Engineer: The target is a YdeI/OmpD-associated family protein from an unclassified Chryseobacterium, possibly just one domain of it.

Target sequence: GVTLKKAAPTKTEIAVPDEFQNVLDLNKKALDIFQNASPSFRKEYINWIMEAKTETTRNKRMEQAIEWISEGKGRNWKYEKKK

Starting nanobody, numbered sequentially along the chain: EVQLQASGGGLVQAGGSLRLSCAASGRIFSNAVIAWFRQAPGKEREFVTAILWSSGFTSYTDSVKGRFTISRDNAKNTVYLEMNSLKPEDTAVYYCATSRPGKRVIVEELEGYGYWGQGTQVTVSS

A model of the two together, with the target as the first chain:
Amino acid sequence: GVTLKKAAPTKTEIAVPDEFQNVLDLNKKALDIFQNASPSFRKEYINWIMEAKTETTRNKRMEQAIEWISEGKGRNWKYEKKK
Amino acid sequence: EVQLQASGGGLVQAGGSLRLSCAASGRIFSNAVIAWFRQAPGKEREFVTAILWSSGFTSYTDSVKGRFTISRDNAKNTVYLEMNSLKPEDTAVYYCATSRPGKRVIVEELEGYGYWGQGTQVTVSS
Repeated sequence: GVTLKKAAPTKTEIAVPDEFQNVLDLNKKALDIFQNASPSFRKEYINWIMEAKTETTRNKRMEQAIEWISEGKGRNWKYEKKK
Repeated sequence: EVQLQASGGGLVQAGGSLRLSCAASGRIFSNAVIAWFRQAPGKEREFVTAILWSSGFTSYTDSVKGRFTISRDNAKNTVYLEMNSLKPEDTAVYYCATSRPGKRVIVEELEGYGYWGQGTQVTVSS
């Protein structure tokens, strides 16, 4: 028999929270870079933002993320050269 | 449903300042984008600045960065546009607009804004 179920997309990436998606949508350059980046690039930013314990910290992380993403920088760009 | 009313326009000399207000009646959803657009005579409506209602994140078109400041007052259901160092090329009707509930907007594009206020005229004389 034919399997008629729609194939589910492979879940290899966590969803962008609406809050962060809205901030990305405010900055076209960051949005374009983020969407075209690797899954690990995106996952690292999403996790960092969602780990914030307060809304103030989360907002500061989103602001910083937009700035770094706009420059093509990953979440840990500062620390990658020190090792 | 939300209704928006823009006010605060006027006539000012180059180098001067104005403060526009966009008062909302009705509920502004937490993930709403509120934006200012402007339209000079004979030109297309263009993006000026936007703010996320809940977080206060902002975006500005390049020509107004450093001169214009958008802010919000959640208690008054109002968004403000503080315009400094005004130039004759800032002359336009200024409109405020907000996104539809649940609708993503790419900030510079008119298509995502479902609610628009009446415009307020800003005229900057040389």

Analyst: All the structures and outcomes here are computed predictions, and none has been verified by measurement.

Engineer: Is binding to the target preserved in the F57M mutant?

Analyst: Yes, it's predicted to be essentially preserved. The binder's Phe57, in CDR2, lies against the target's helical residues Val23, Asn59, Met62 and Glu63. Methionine keeps all but Asn59, so a flexible hydrophobic side chain seems able to stand in for the ring. With nothing gained, the parent sequence keeps Phe57.

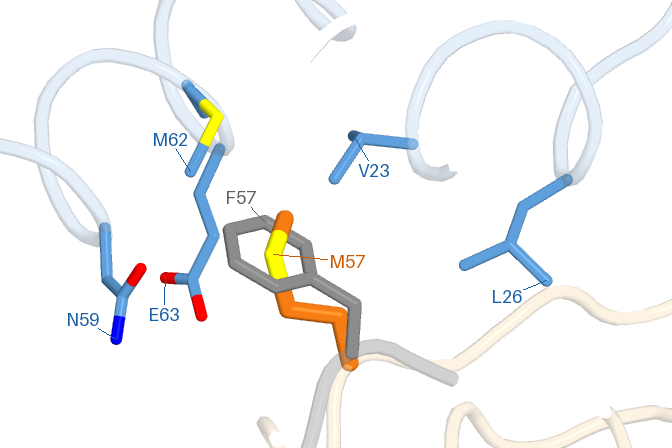
F57M beside target Val23, Leu26, Asn59, Met62 and Glu63, with the old side chain gray, the new one orange and the target's residues blue. These views use one predicted model apiece and draw its polar contacts as dashes; the text counts only contacts that most of the models share.

Engineer: Describe how S59G/R104K binds compared with the parent sequence.

Analyst: It's expected to bind more weakly. In the parent sequence, CDR2's Ser59 touches the target's Leu26 and hydrogen-bonds to its backbone, while CDR3's Arg104 rests on target Gln21 and forms a salt bridge with Asp25. Glycine removes the hydroxyl, and lysine keeps the charge with less reach. The mutant has no reliable placement on the target, and I can't separate the two changes. Neither is kept.

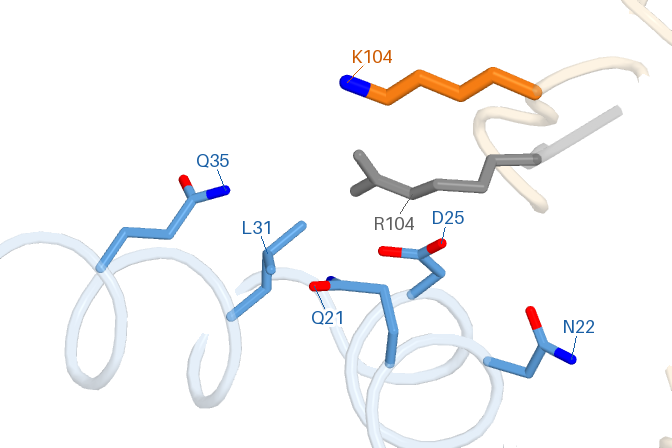
R104K, overlaid on the parent's pose, near target Gln21, Asn22, Asp25, Leu31 and Gln35.

Engineer: Is L52I/I106P favourable or unfavourable for binding?

Analyst: Unfavourable, by prediction. The binder's Leu52, in CDR2, nestles against target Asn22, Val23 and Leu26, and Ile106, in CDR3, leans on target Lys28. The mutant's position is too uncertain to read new contacts. Isoleucine moves a side-chain branch and proline restricts the backbone, but this pair alone can't show which matters. Both are dropped.

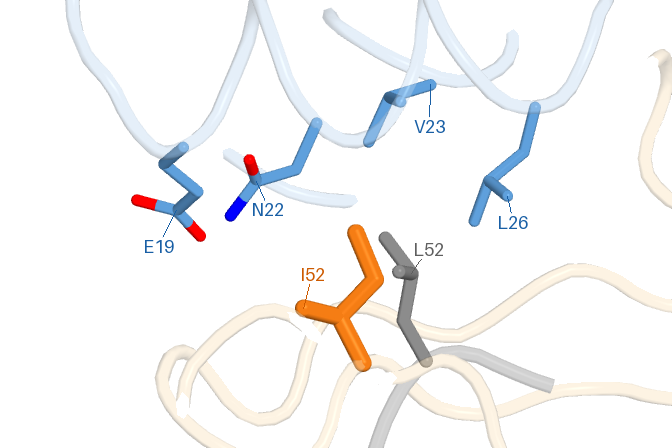
L52I with target Glu19, Asn22, Val23 and Leu26.

Engineer: Does V33Q preserve binding?

Analyst: It's predicted to preserve and improve it. The binder's Val33, in CDR1, only grazes the target's Leu26, whereas glutamine settles against it. The longer side chain probably closes a gap beside this hydrophobic residue. V33Q joins the parent sequence.

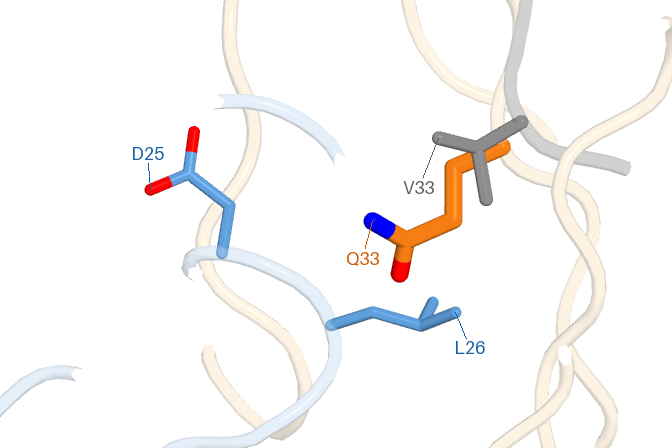
V33Q with target Asp25 and Leu26.

Engineer: How does I106T compare with that new parent sequence?

Analyst: Its modelled binding is weaker. The binder's Ile106 now lies against target Leu31, and the smaller, polar threonine touches Asp25 instead. Binder Arg104 gains packing on Asp25, while Phe57 loses target Asn59. Giving up a hydrophobic pairing may be the cost, and Ile106 stays.

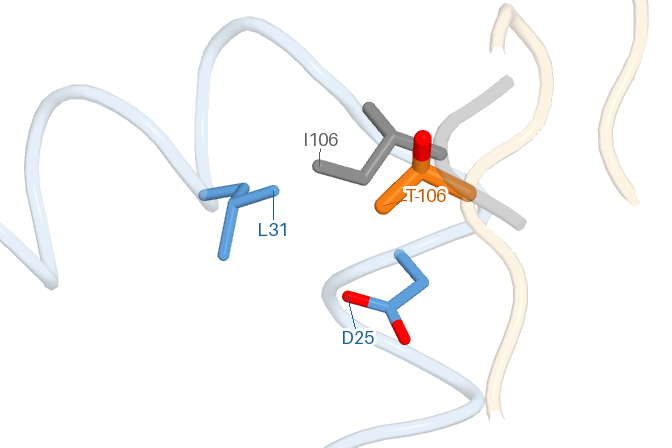
I106T with target Asp25 and Leu31.

Engineer: Would you call S55N favourable or unfavourable?

Analyst: Favourable, in the prediction. Ser55, in the binder's CDR2, has no consistent contact with the target. Asparagine reaches far enough to brush target Val23, Asn59 and Met62, at the patch that Phe57 covers. It may extend that coverage, though such light contacts are a thin explanation. S55N is carried forward.

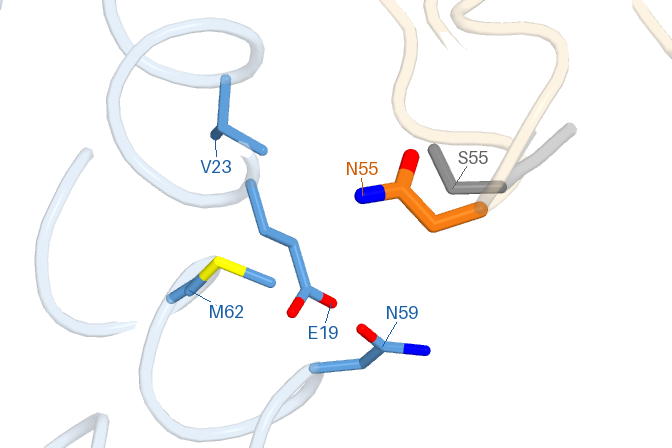
S55N with target Glu19, Val23, Asn59 and Met62.

Engineer: Is binding preserved with V107W?

Analyst: No, it's predicted to be greatly reduced. The binder's Val107, in CDR3, makes a backbone-to-backbone hydrogen bond with target Asp25 and sits against Leu26. Tryptophan retains both and also touches Lys28, so the contacts don't account for the loss. Perhaps the large ring is hard to accommodate where the two backbones come so close. Val107 stays.

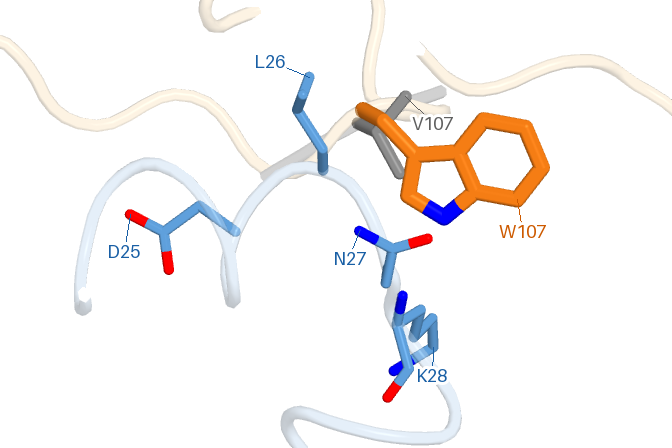
V107W with target Asp25, Leu26, Asn27 and Lys28.

Engineer: Describe how the S59K mutant binds relative to the parent sequence.

Analyst: It's expected to bind about as well. Lysine loses the hydrogen bond from the binder's Ser59 to the backbone of target Leu26, but still lies against that residue. The bond therefore looks dispensable, or lysine's long aliphatic stem makes up for it. The change isn't adopted.

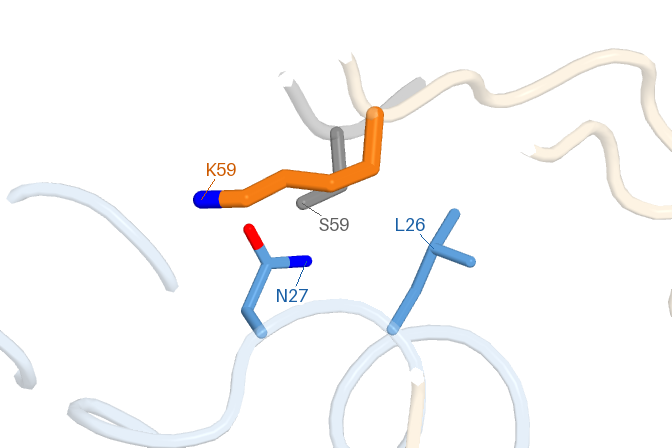
S59K with target Leu26 and Asn27.

Engineer: And is S59T favourable or unfavourable?

Analyst: Neither; it's predicted to be neutral. Threonine has a hydroxyl, yet it too loses the hydrogen bond while staying in contact with target Leu26. Since such different side chains are tolerated, touching Leu26 may matter more than bonding to it. The parent sequence retains Ser59.

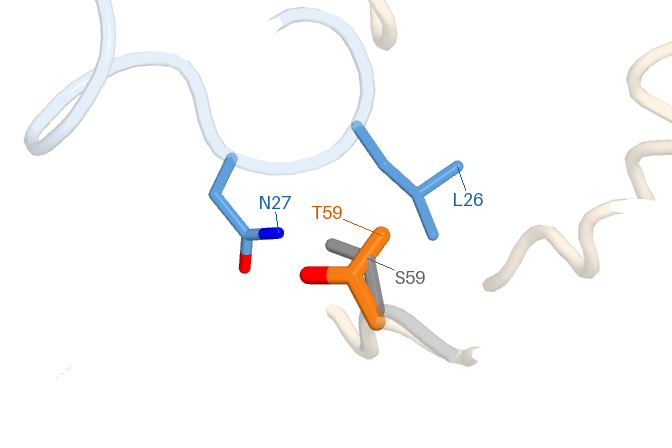
S59T with target Leu26 and Asn27.

Engineer: Does L52I by itself preserve binding?

Analyst: Yes, modelled binding is essentially unchanged. Isoleucine meets target Asn22, Val23 and Leu26 just as leucine does, with the same size and hydrophobic character. That points to proline as the likelier problem in L52I/I106P, although the parent sequence has changed since then. Leu52 remains.

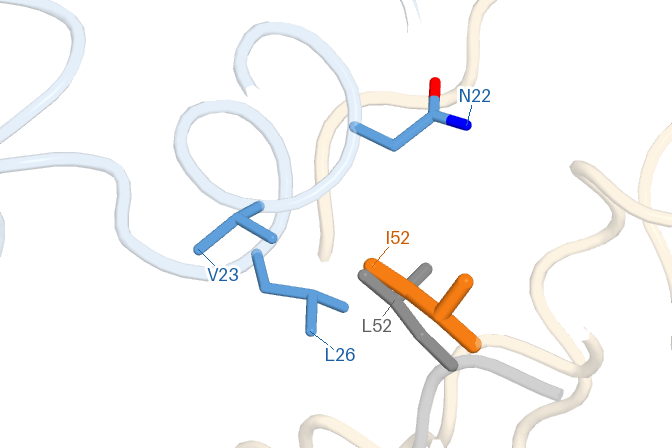
L52I with target Asn22, Val23 and Leu26.

Engineer: How does I106H bind compared with the parent sequence?

Analyst: More weakly, according to the prediction. Histidine still touches target Leu31, as the binder's Ile106 does, so no lost contact explains it. Taken with threonine, it suggests that a more polar side chain is a poorer partner for that leucine. The change is discarded.

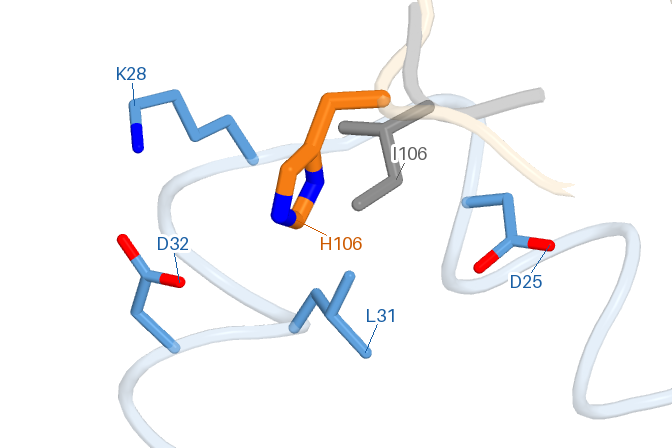
I106H with target Asp25, Lys28, Leu31 and Asp32.

Engineer: Is S54G/E108G favourable or unfavourable?

Analyst: It's computed to be favourable. Position 54, in the binder's CDR2, has no lasting target contact as either serine or glycine. Glu108, in CDR3, only skims target Lys28, and glycine gives that up, but neighbouring Val107 gains a backbone hydrogen bond to Lys28. Glycine's flexibility might let the loop settle closer, though I can't credit either change alone. Both enter the parent sequence.

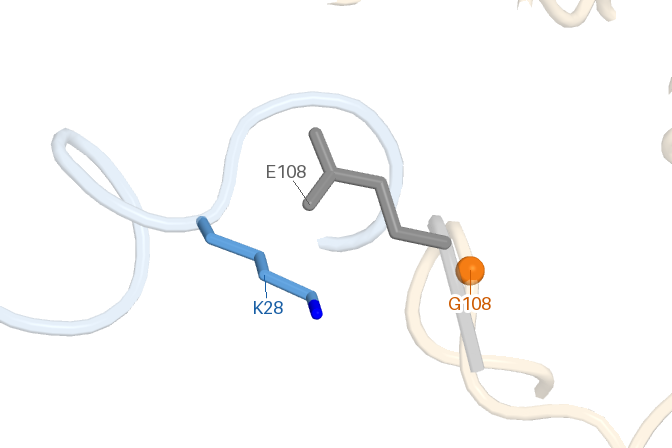
E108G with target Lys28.

Engineer: Is binding preserved in Q33E/V105G?

Analyst: No, the predicted loss is large. Glutamate at binder position 33 still lies on target Leu26, but puts a charge beside a hydrophobic side chain. Glycine, like CDR3's Val105 before it, only grazes target Asp25.

The surrounding CDR3 contacts shift, however. Binder Arg104 and Ile106 gain packing on Asp25, and Glu109 forms a salt bridge with target Lys28. Ile106 leaves Lys28, and Val107 loses both its packing on Asp25 and its hydrogen bond to Lys28. The charge, a loosened loop or both could be responsible, and neither change is kept.

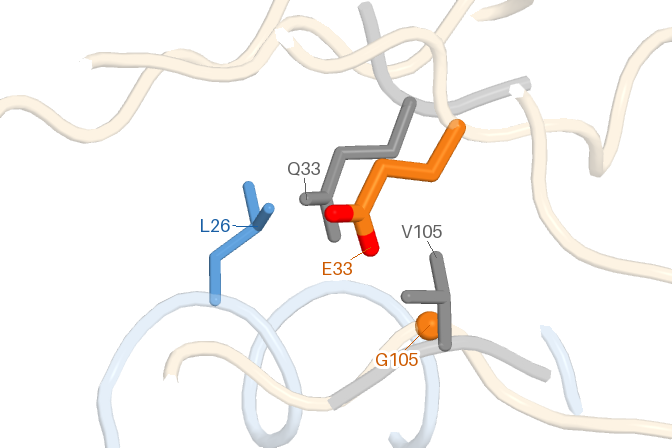
Q33E/V105G with target Leu26.

Engineer: Describe how L52I binds now that the parent sequence carries the two new glycines.

Analyst: Again, it's expected to bind much as the parent sequence does. Either side chain covers target Asn22, Val23 and Leu26, so the exact branching seems unimportant. Leu52 is retained.

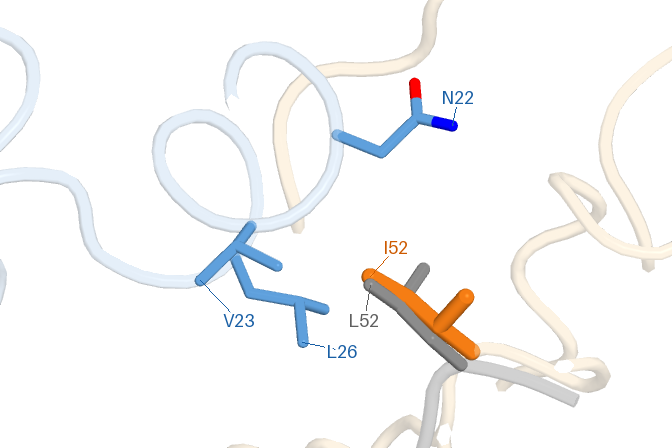
L52I with target Asn22, Val23 and Leu26.

Engineer: Is F57I favourable or unfavourable?

Analyst: Neither, as modelled. Isoleucine keeps the contacts of the binder's Phe57 with target Val23, Asn59, Met62 and Glu63, and adds Leu26 without evident benefit. As with methionine, hydrophobic bulk appears sufficient without an aromatic ring. Phe57 stays.

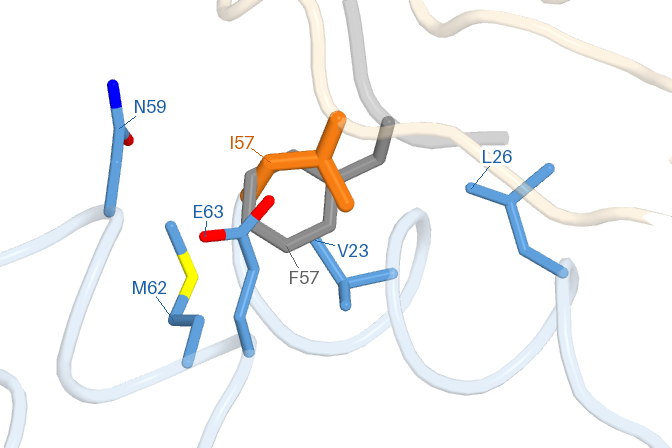
F57I with target Val23, Leu26, Asn59, Met62 and Glu63.

Engineer: Does F57G/R104L preserve binding?

Analyst: No, predicted binding falls sharply, and no dependable bound arrangement emerges. Glycine removes the binder side chain covering target Val23 and Met62, while leucine can't reproduce Arg104's salt bridge with target Asp25. Either loss could hurt, and their shares are unknown. Both changes are left out.

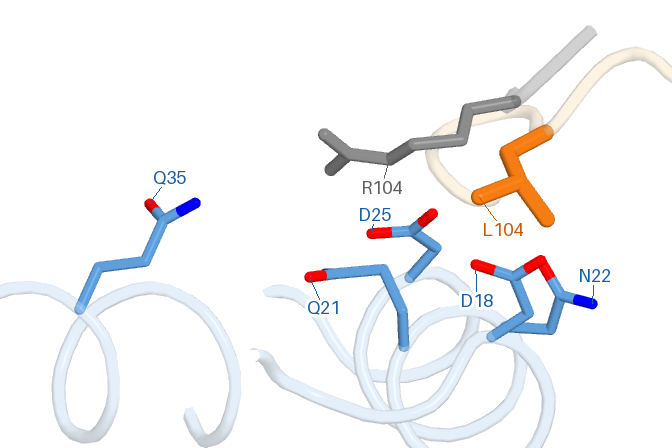
R104L, overlaid on the parent's pose, near target Asp18, Gln21, Asn22, Asp25 and Gln35.

Engineer: How does L52E compare with the parent sequence?

Analyst: It's expected to bind far more weakly, with no convincing placement on the target. The binder's Leu52 lies against target Asn22 and the hydrophobic Val23 and Leu26. Burying a carboxylate there would probably be costly, which fits with isoleucine being tolerated. Leu52 stays.

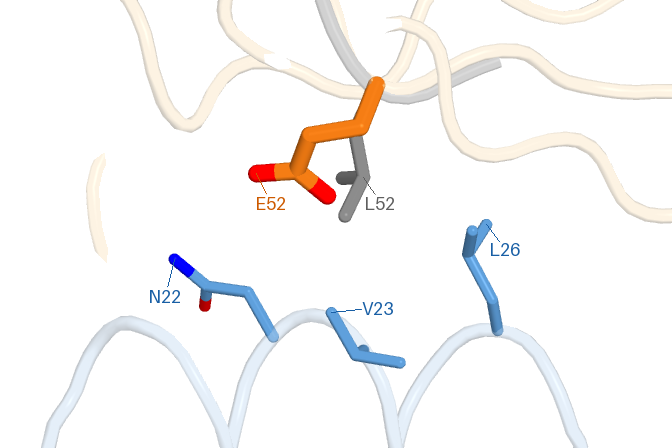
L52E, overlaid on the parent's pose, near target Asn22, Val23 and Leu26.

Engineer: Is F57A favourable or unfavourable?

Analyst: The prediction is unfavourable. Alanine makes only glancing contact with target Val23 and Leu26, and no longer reaches Asn59, Met62 or Glu63. Phenylalanine, methionine and isoleucine all fare similarly, so alanine is probably just too small to cover the patch. The parent sequence keeps Phe57.

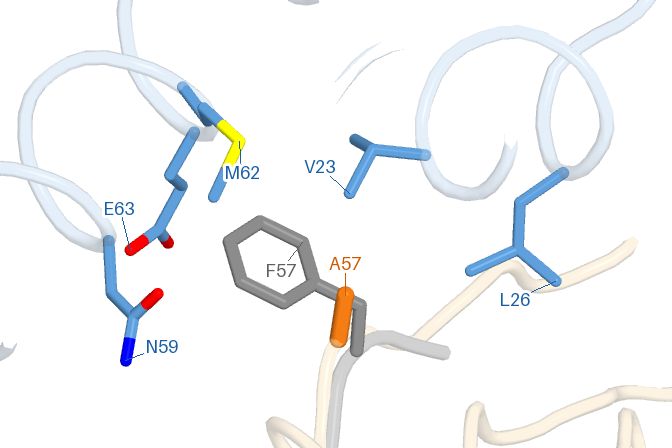
F57A with target Val23, Leu26, Asn59, Met62 and Glu63.

Engineer: Which design comes out best overall?

Analyst: The one carrying V33Q/S54G/S55N/E108G. It's predicted to bind far better than the starting nanobody, and its interface is modelled with confidence.

Its sequence is: EVQLQASGGGLVQAGGSLRLSCAASGRIFSNAQIAWFRQAPGKEREFVTAILWGNGFTSYTDSVKGRFTISRDNAKNTVYLEMNSLKPEDTAVYYCATSRPGKRVIVGELEGYGYWGQGTQVTVSS

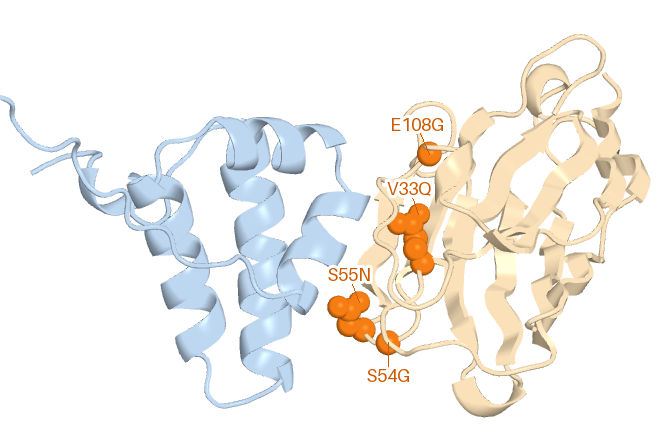
The whole final complex, with the target pale blue, the binder pale orange and the side chains that differ from the start as orange spheres.

Engineer: What does this target want from a binder?

Analyst: The predictions favour close packing around the target's Leu26, which binder Gln33, Leu52, Ser59 and Val107 all touch. At binder position 33 they prefer glutamine to valine. Position 52 suits leucine or isoleucine, while 59 accepts serine, threonine or lysine. Position 57 wants a sizeable hydrophobic side chain over target Val23 and Met62, and asparagine is preferred to serine at nearby 55.

In CDR3, they favour isoleucine at 106 against target Lys28 and Leu31, and a compact valine at 107, whose backbone hydrogen-bonds to target Asp25 and Lys28. Arg104's salt bridge with Asp25 looks worth keeping, though that residue is never changed alone. The glycines at 54 and 108 are supported only as a pair.

The predictions argue against glutamate at 52, alanine at 57, threonine or histidine at 106, tryptophan at 107, and the combinations S59G/R104K, L52I/I106P, Q33E/V105G and F57G/R104L. Overall, they favour side chains sized to cover the target's hydrophobic residues while leaving room for the CDR3 backbone to lie close.